# Shaping a nanobody against a BlaI/MecI/CopY family regulator

A methionine lies amid leucines and a phenylalanine on a helical face of the target, a BlaI/MecI/CopY family transcriptional regulator from Eubacteriales. Glutamates and a basic N-terminal stretch border this greasy patch.

Target sequence: MERKKTRLNESEMKVMQIIWNAGHPITGQQVLGQITEQYKGSWHPRTIYPLMRKLSEKGMIRDVGSARVGKVYARQFLPAISRPEYMALRIMETLPEAELPQFLSYFSY

Starting nanobody: EVQLVESGGGLVQTGDSLRLSCAASGSDGPPNFQAWFRQAPGKQRELVARVILGSSPKYADFAKVRFTISRDTAKQTVYLQMSSLRPEDTAVYYCAVFVQGRVYWGQGTQVTVSS

Structure prediction before any mutation:
Amino acid sequence: MERKKTRLNESEMKVMQIIWNAGHPITGQQVLGQITEQYKGSWHPRTIYPLMRKLSEKGMIRDVGSARVGKVYARQFLPAISRPEYMALRIMETLPEAELPQFLSYFSY
Amino acid sequence: EVQLVESGGGLVQTGDSLRLSCAASGSDGPPNFQAWFRQAPGKQRELVARVILGSSPKYADFAKVRFTISRDTAKQTVYLQMSSLRPEDTAVYYCAVFVQGRVYWGQGTQVTVSS
């Protein structure tokens, strides 16, 4: 049985914080600019675009089309899952199993 | 509104297999959390198996060897394949999904395992 973790690593989480906070579709170039300004580290297109590809494969962001940037088009992204929903899922993954029914009851009607 | 329809329960003998189904309708795309729970008479509801964000399934200890959760995303259906059933597996089995901040439960399907 193969197990996959839903946990994002530190760099993936920083990218997601930028994208969640943007409030609009965002390009990889915009992510690079904002993450470099906001977080310490060596940020480069060679690292940002693979991180965004991994996040897309994990279902964390989605391609929502292209925007014109100068004479070319760049792909834009939005979160595929909201920050609150992602955090709830992380809690569901880490809670002791006996507590999961009670936790879920707070989201039931 | 999401609706869940469970099926596949019944009366079986020790050692038999059953496959439970839980078909979801009314959601956009696959749920980010899908699970099976069970509740035996006089006991609290307990986790059987779950899948979060399409990750590898996790199972309760009693289920790890004998039960398999799987999904058919095209049909928006989650399954629980139960093998080598024992009388202690007798319970009402419930599916649950988490969609857009809400948890939905099925009505449950009875599984009864005779000795």

None of these binders has been made or assayed; all structures and outcomes are computed. Numbering runs sequentially along each chain, not by an antibody scheme.

Initially, binder F33 and F98 meet target M92, while framework F37, L47 and W105 cover the area around target L100 and L104. CDR2 reaches the target's N-terminus, and CDR3 follows its C-terminus. Each candidate edits the best design so far and is compared with it.

## The central patch and its flanking loops

What does K58→N + F98→V do to the binder?

Prediction: It is predicted to bind worse. Binder K58 only grazes target E93, but F98 rests against target E85, A88, L89, M92 and F107. Valine probably cannot fill that space, although the candidate has no reliable model to confirm this.

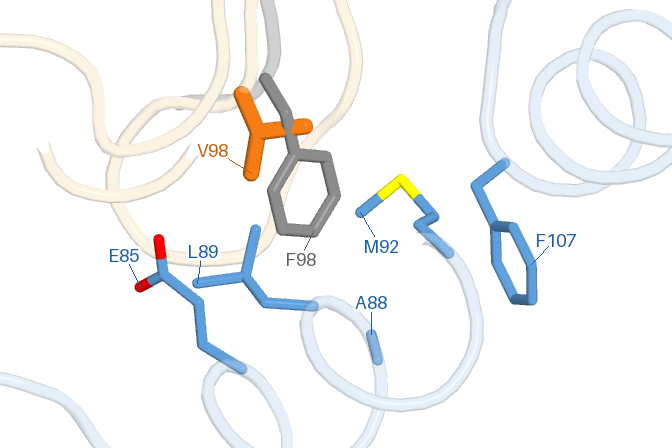
F98→V is shown with the old side chain in gray, the new in orange, and target E85, A88, L89, M92 and F107 in blue. The close-ups each come from a single predicted structure, whose polar contacts are dashed; a bond that most other predictions lack is treated as absent in the text.

How does R50→N + I52→Y fare?

Prediction: Predicted affinity decreases. Binder R50 hydrogen-bonds to the backbone of target M92 and E93, which the shorter asparagine does not do. Tyrosine keeps isoleucine's contacts with target L89 and E93 but loses T6 and M92. Either edit could be responsible.

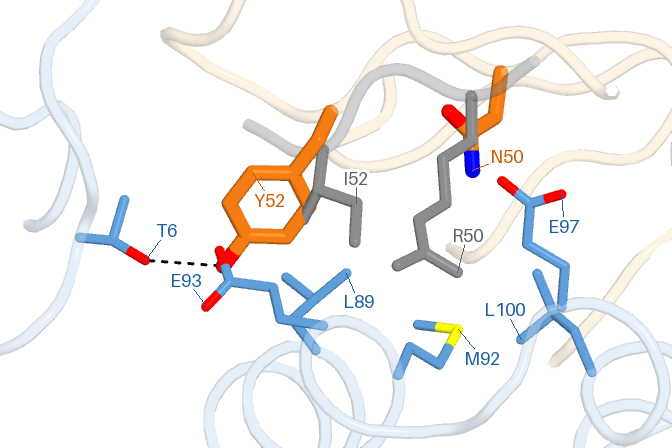
I52→Y + R50→N appears beside target T6, L89, M92, E93 and L100.

What follows from R50→W + S55→Q + K58→S + V103→T?

Prediction: The calculation strongly disfavors it, and yields no dependable pose. Binder S55 and K58 have little contact to lose. Likelier costs are removing R50's hydrogen bonds and placing a polar threonine where V103 meets target L104 and F107.

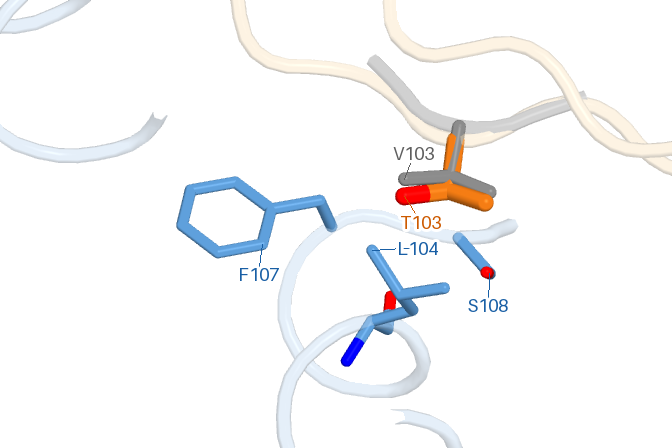
V103→T is overlaid on the earlier design's pose, near target L104, F107 and S108.

And R50→L + G101→F?

Prediction: Predicted binding is much weaker. Leucine's side chain cannot donate arginine's hydrogen bonds, and phenylalanine adds bulk where glycine skims target E85 and F107. With no trustworthy structure, the cause stays open.

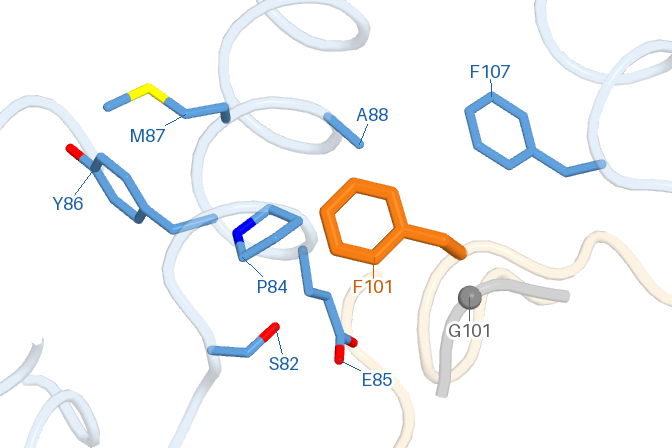
G101→F is laid onto the earlier design's pose beside target P84, E85, A88 and F107.

What happens with S56→A + F98→Y?

Prediction: Predicted affinity is about the same, and neither edit is kept. Tyrosine preserves most of the ring's packing, except with target L89. Alanine gives up contacts with target E2 and R3, while binder V103 gains a backbone hydrogen bond to target Y109. Either aromatic ring seems acceptable at position 98.

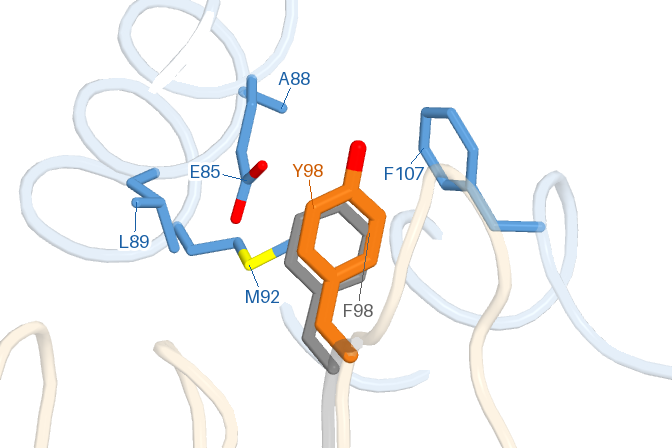
F98→Y sits among target E85, A88, L89, M92 and F107.

How does I52→Q + S56→N + F98→S + R102→Y compare?

Prediction: This candidate is predicted to bind far worse. It cannot be placed reliably, but it makes polar two hydrophobic side chains that cover target L89 and M92, a plausible penalty. It also replaces the arginine that hydrogen-bonds to target Y109.

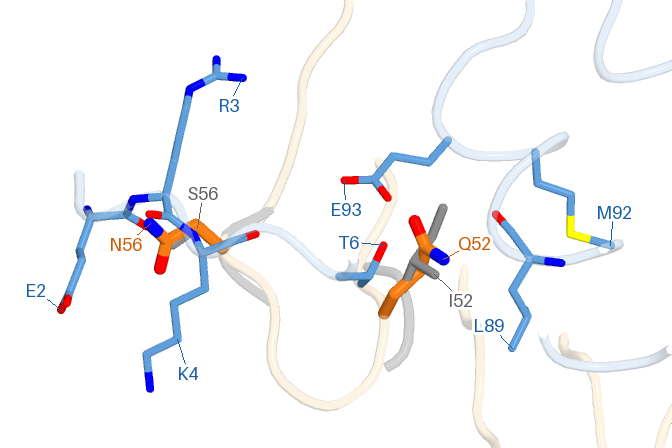
I52→Q + S56→N is superimposed on the earlier design's pose, with target E2, R3, T6, L89 and M92.

What comes of S55→A + F98→V + G101→R + V103→F?

Prediction: Predicted affinity drops sharply. Binder F98 and V103 both touch target F107, so shrinking one and enlarging the other may leave a hollow beside a crowded spot. The new arrangement is too uncertain to check.

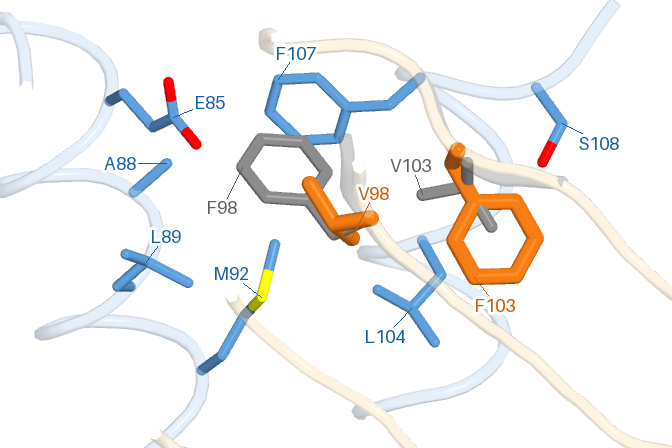
V103→F + F98→V is set on the earlier design's pose, near target L89, M92, L104 and F107.

## The rim along CDR1 and CDR2

What is the effect of L53→Y + R102→G?

Prediction: The pair is disfavored by the calculation. Binder L53 nestles against target T6, I81 and L89, whereas tyrosine merely brushes target T6 and K58. Glycine loses arginine's hold on target Y109. New CDR3 backbone hydrogen bonds to that tyrosine apparently do not compensate.

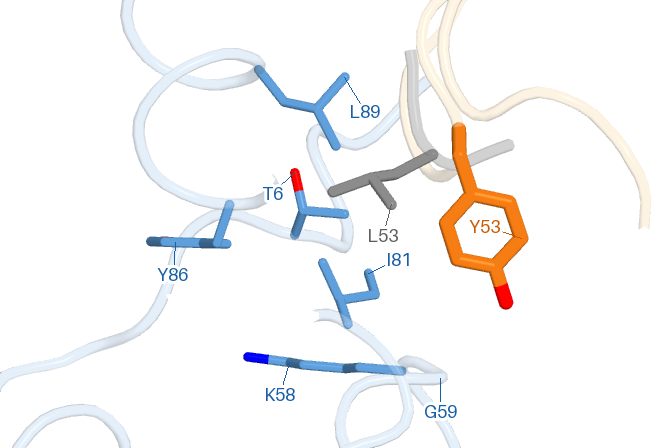
L53→Y is drawn with target T6, K58, I81 and L89.

Where does N32→R + F98→S + G101→S + R102→M lead?

Prediction: Predicted binding is far weaker, and no clear pose emerges. The edits replace the side chains that hydrogen-bond to target E85 and Y109 and remove the central ring, probably undoing several supports together.

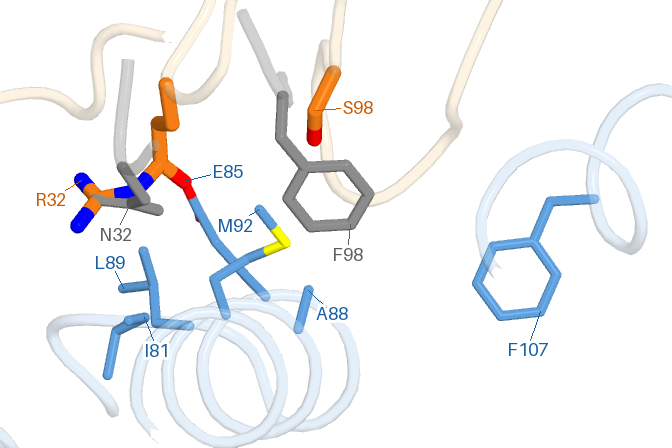
F98→S + N32→R is shown with target I81, E85, L89, M92 and F107.

What about N32→W + S56→Y?

Prediction: The candidate is predicted to bind worse. Tryptophan lies against target I81 and L89 but forfeits the hydrogen bond to E85. Tyrosine retains target R3 but loses the bond to E2's backbone. Binder I52 and L53 also shed contacts, suggesting that the added bulk displaces CDR2.

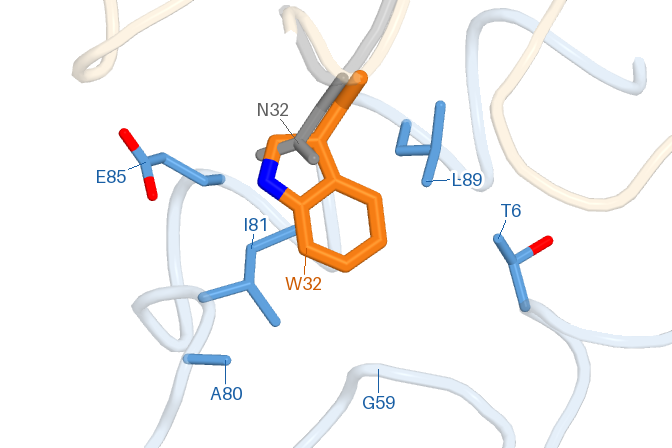
N32→W appears near target I81, E85 and L89.

How does N32→S + S56→D turn out?

Prediction: Predicted affinity increases, and both edits carry forward. Serine keeps the hydrogen bond to target E85 and the contact with L89. Aspartate trades target E2 and R3 for a salt bridge with K4. That charge pairing may explain the gain, even as binder R50 loses its bond to target E93.

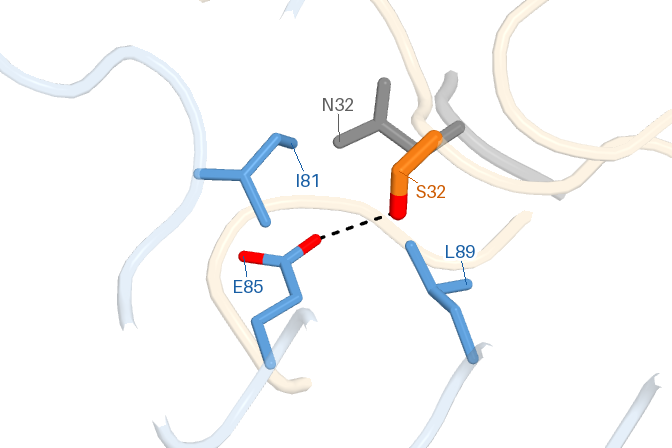
N32→S faces target I81, E85 and L89.

## The aromatic side chains over the methionine

What does S32→L + F33→L + R50→I + G101→H bring?

Prediction: It is heavily disfavored by the calculation. No pose is reliable, but the new side chains at 32 and 50 cannot hydrogen-bond to target E85 or M92's backbone. Leucine may also cover target M92 and L104 less fully than binder F33 does.

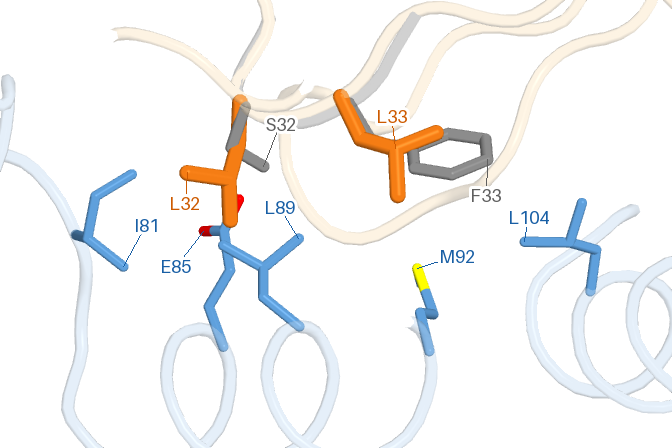
S32→L + F33→L is overlaid on the earlier design's pose beside target E85, L89, M92 and L104.

How does the binder respond to F98→T + Q100→N?

Prediction: Predicted binding is weaker. Threonine abandons the ring's packing across the central patch and scarcely reaches target E85. Position 100 makes only glancing contact before and after, so the missing ring is the likelier cause.

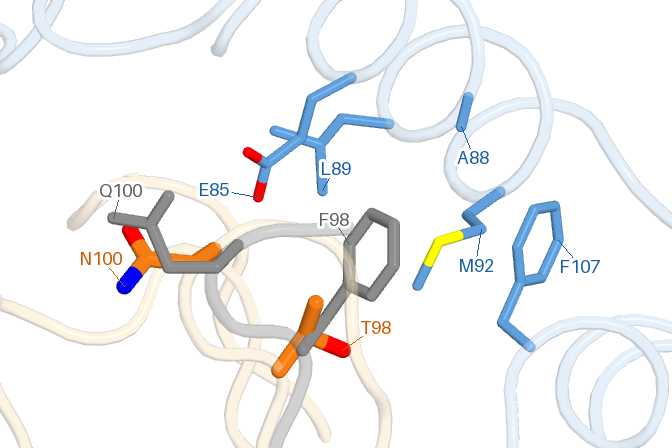
F98→T + Q100→N is drawn beside target E85, A88, L89, M92 and F107.

## The CDR2 turn and the CDR3 edge

What results from I52→M + G54→A + P57→I + V103→A?

Prediction: This candidate is predicted to bind better and becomes the best design so far. Flexible methionine keeps target T6 and E93 and exchanges L89 for M92. Unlike the glycine, binder A54 touches target K58 and forms a backbone hydrogen bond with it. Binder A103 preserves valine's contacts, and position 57 stays clear of the target. A reseated CDR2 may be responsible, though no edit is isolated.

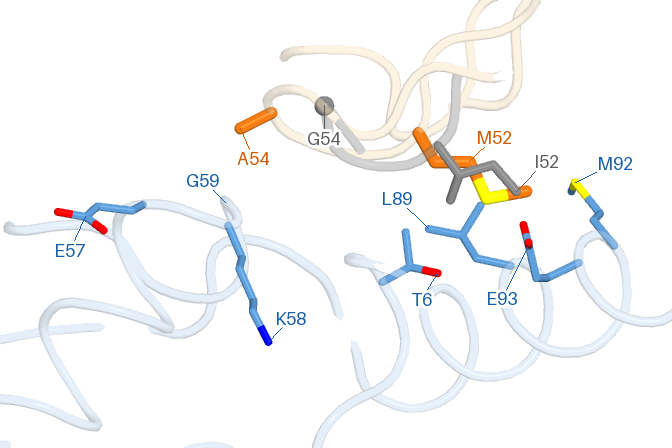
I52→M + G54→A is shown with target T6, K58, L89, M92 and E93.

How does S32→R + F33→Y + L53→F + A54→S fare?

Prediction: Predicted affinity decreases. Arginine bonds to the backbone of target G59 and A80 instead of to E85. Binder Y33 adds target L89, and F53 adds target Y86. However, position 54 lets go of target K58, and binder M52 loses target T6 and M92. The larger residues seem to gain contacts at their neighbors' expense.

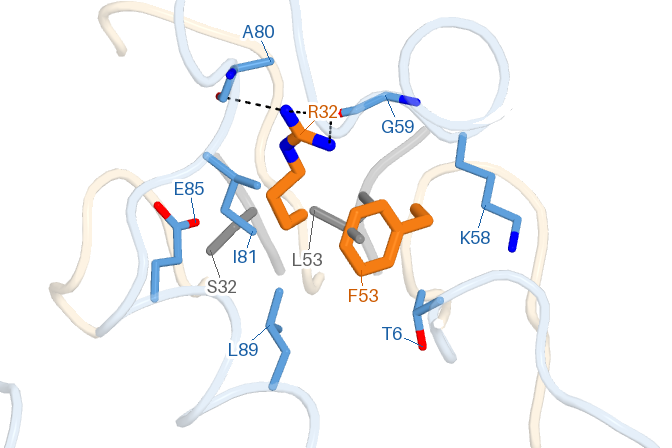
L53→F + S32→R appears among target T6, G59, A80, I81, E85 and L89.

What happens with D56→P + G101→F?

Prediction: The calculation favors the pair, and both edits are kept. Phenylalanine retains glycine's backbone hydrogen bond to target E85 and adds packing against P84, E85 and F107. Binder D56 by now bonds to target T6 but lies near negatively charged E93; proline gives up that bonding and removes the repulsion. Binder L53 also gains a backbone bond to target R90. G101→F's earlier poor showing may therefore reflect the accompanying R50→L or the different surroundings.

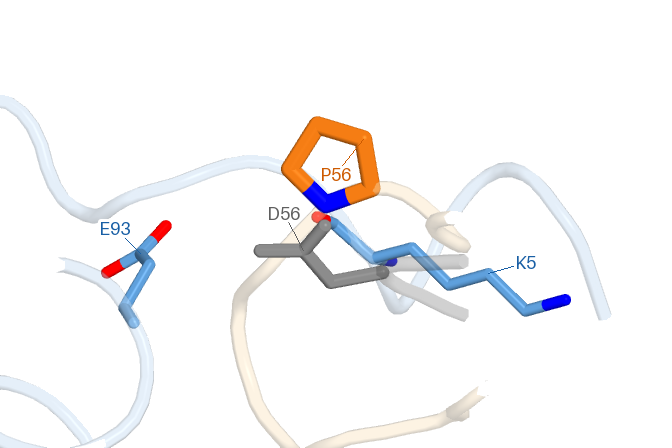
D56→P is shown near target K5 and E93, with the old binder laid onto the new pose.

What does A54→N + I57→N + F101→L + A103→N do?

Prediction: Predicted binding is stronger, and all four edits stay. Where A54 now makes only faint contact, asparagine hydrogen-bonds to target Y86 and the backbone of target K4, T6 and K58. Binder N57, replacing a barely engaged isoleucine, bonds to target K5. Binder N103 keeps alanine's contacts and adds a bond to target S108, while leucine preserves phenylalanine's contacts. The added polar links plausibly supply the gain.

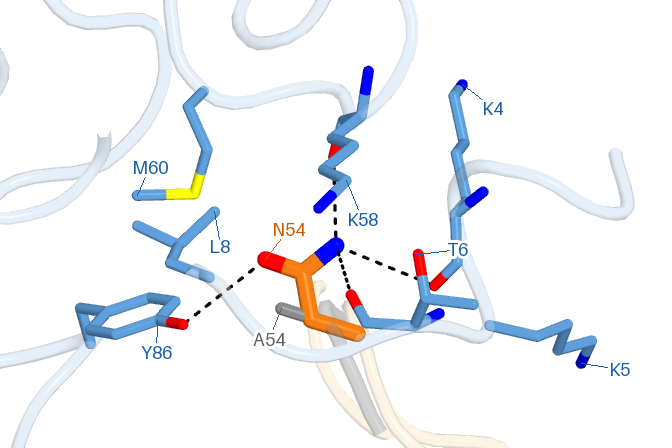
A54→N is drawn among target K4, T6, K58 and Y86.

## The whole interface

This last candidate is the best overall and is predicted to bind far better than the start, with a confidently modelled interface. It carries N32→S + I52→M + G54→N + S56→P + P57→N + G101→L + V103→N.

Final sequence: EVQLVESGGGLVQTGDSLRLSCAASGSDGPPSFQAWFRQAPGKQRELVARVMLNSPNKYADFAKVRFTISRDTAKQTVYLQMSSLRPEDTAVYYCAVFVQLRNYWGQGTQVTVSS

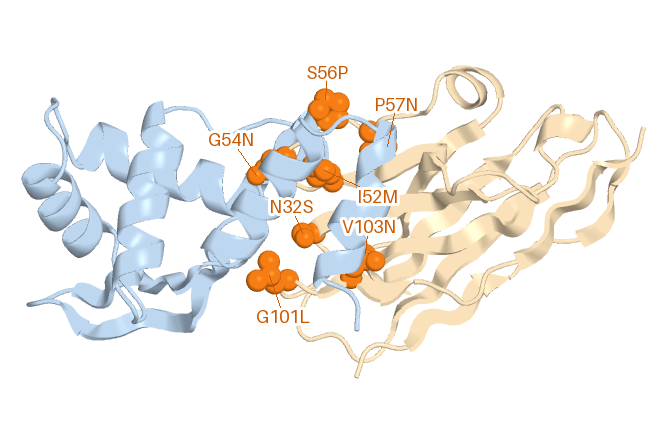
The final complex shows the target in pale blue and the binder in pale orange, with side chains that differ from the start as orange spheres.

The predictions favor a hydrophobic center with polar partners around its rim, though every edit is judged in combination. Binder position 98 wants an aromatic ring over target A88, L89, M92 and F107. Binder F33, F37, L47 and W105 extend that cover toward target L100 and L104. Methionine or isoleucine suits position 52, leucine suits 53, and leucine or phenylalanine at 101 reaches target P84.

At the rim, the predictions favor serine or asparagine at binder 32 for target E85, and asparagines at 54, 57 and 103 for exposed backbone and polar side chains. Backbone pairing between binder 103 and target F107 persists through the improvements. Keeping binder R50 is prudent, since every candidate replacing it is disfavored, although the final contacts do not explain why.

The calculations argue against small side chains at binder 98, bulky ones at 32, and aromatic rings at 52 or 53, especially where a new contact pulls neighboring residues off the target.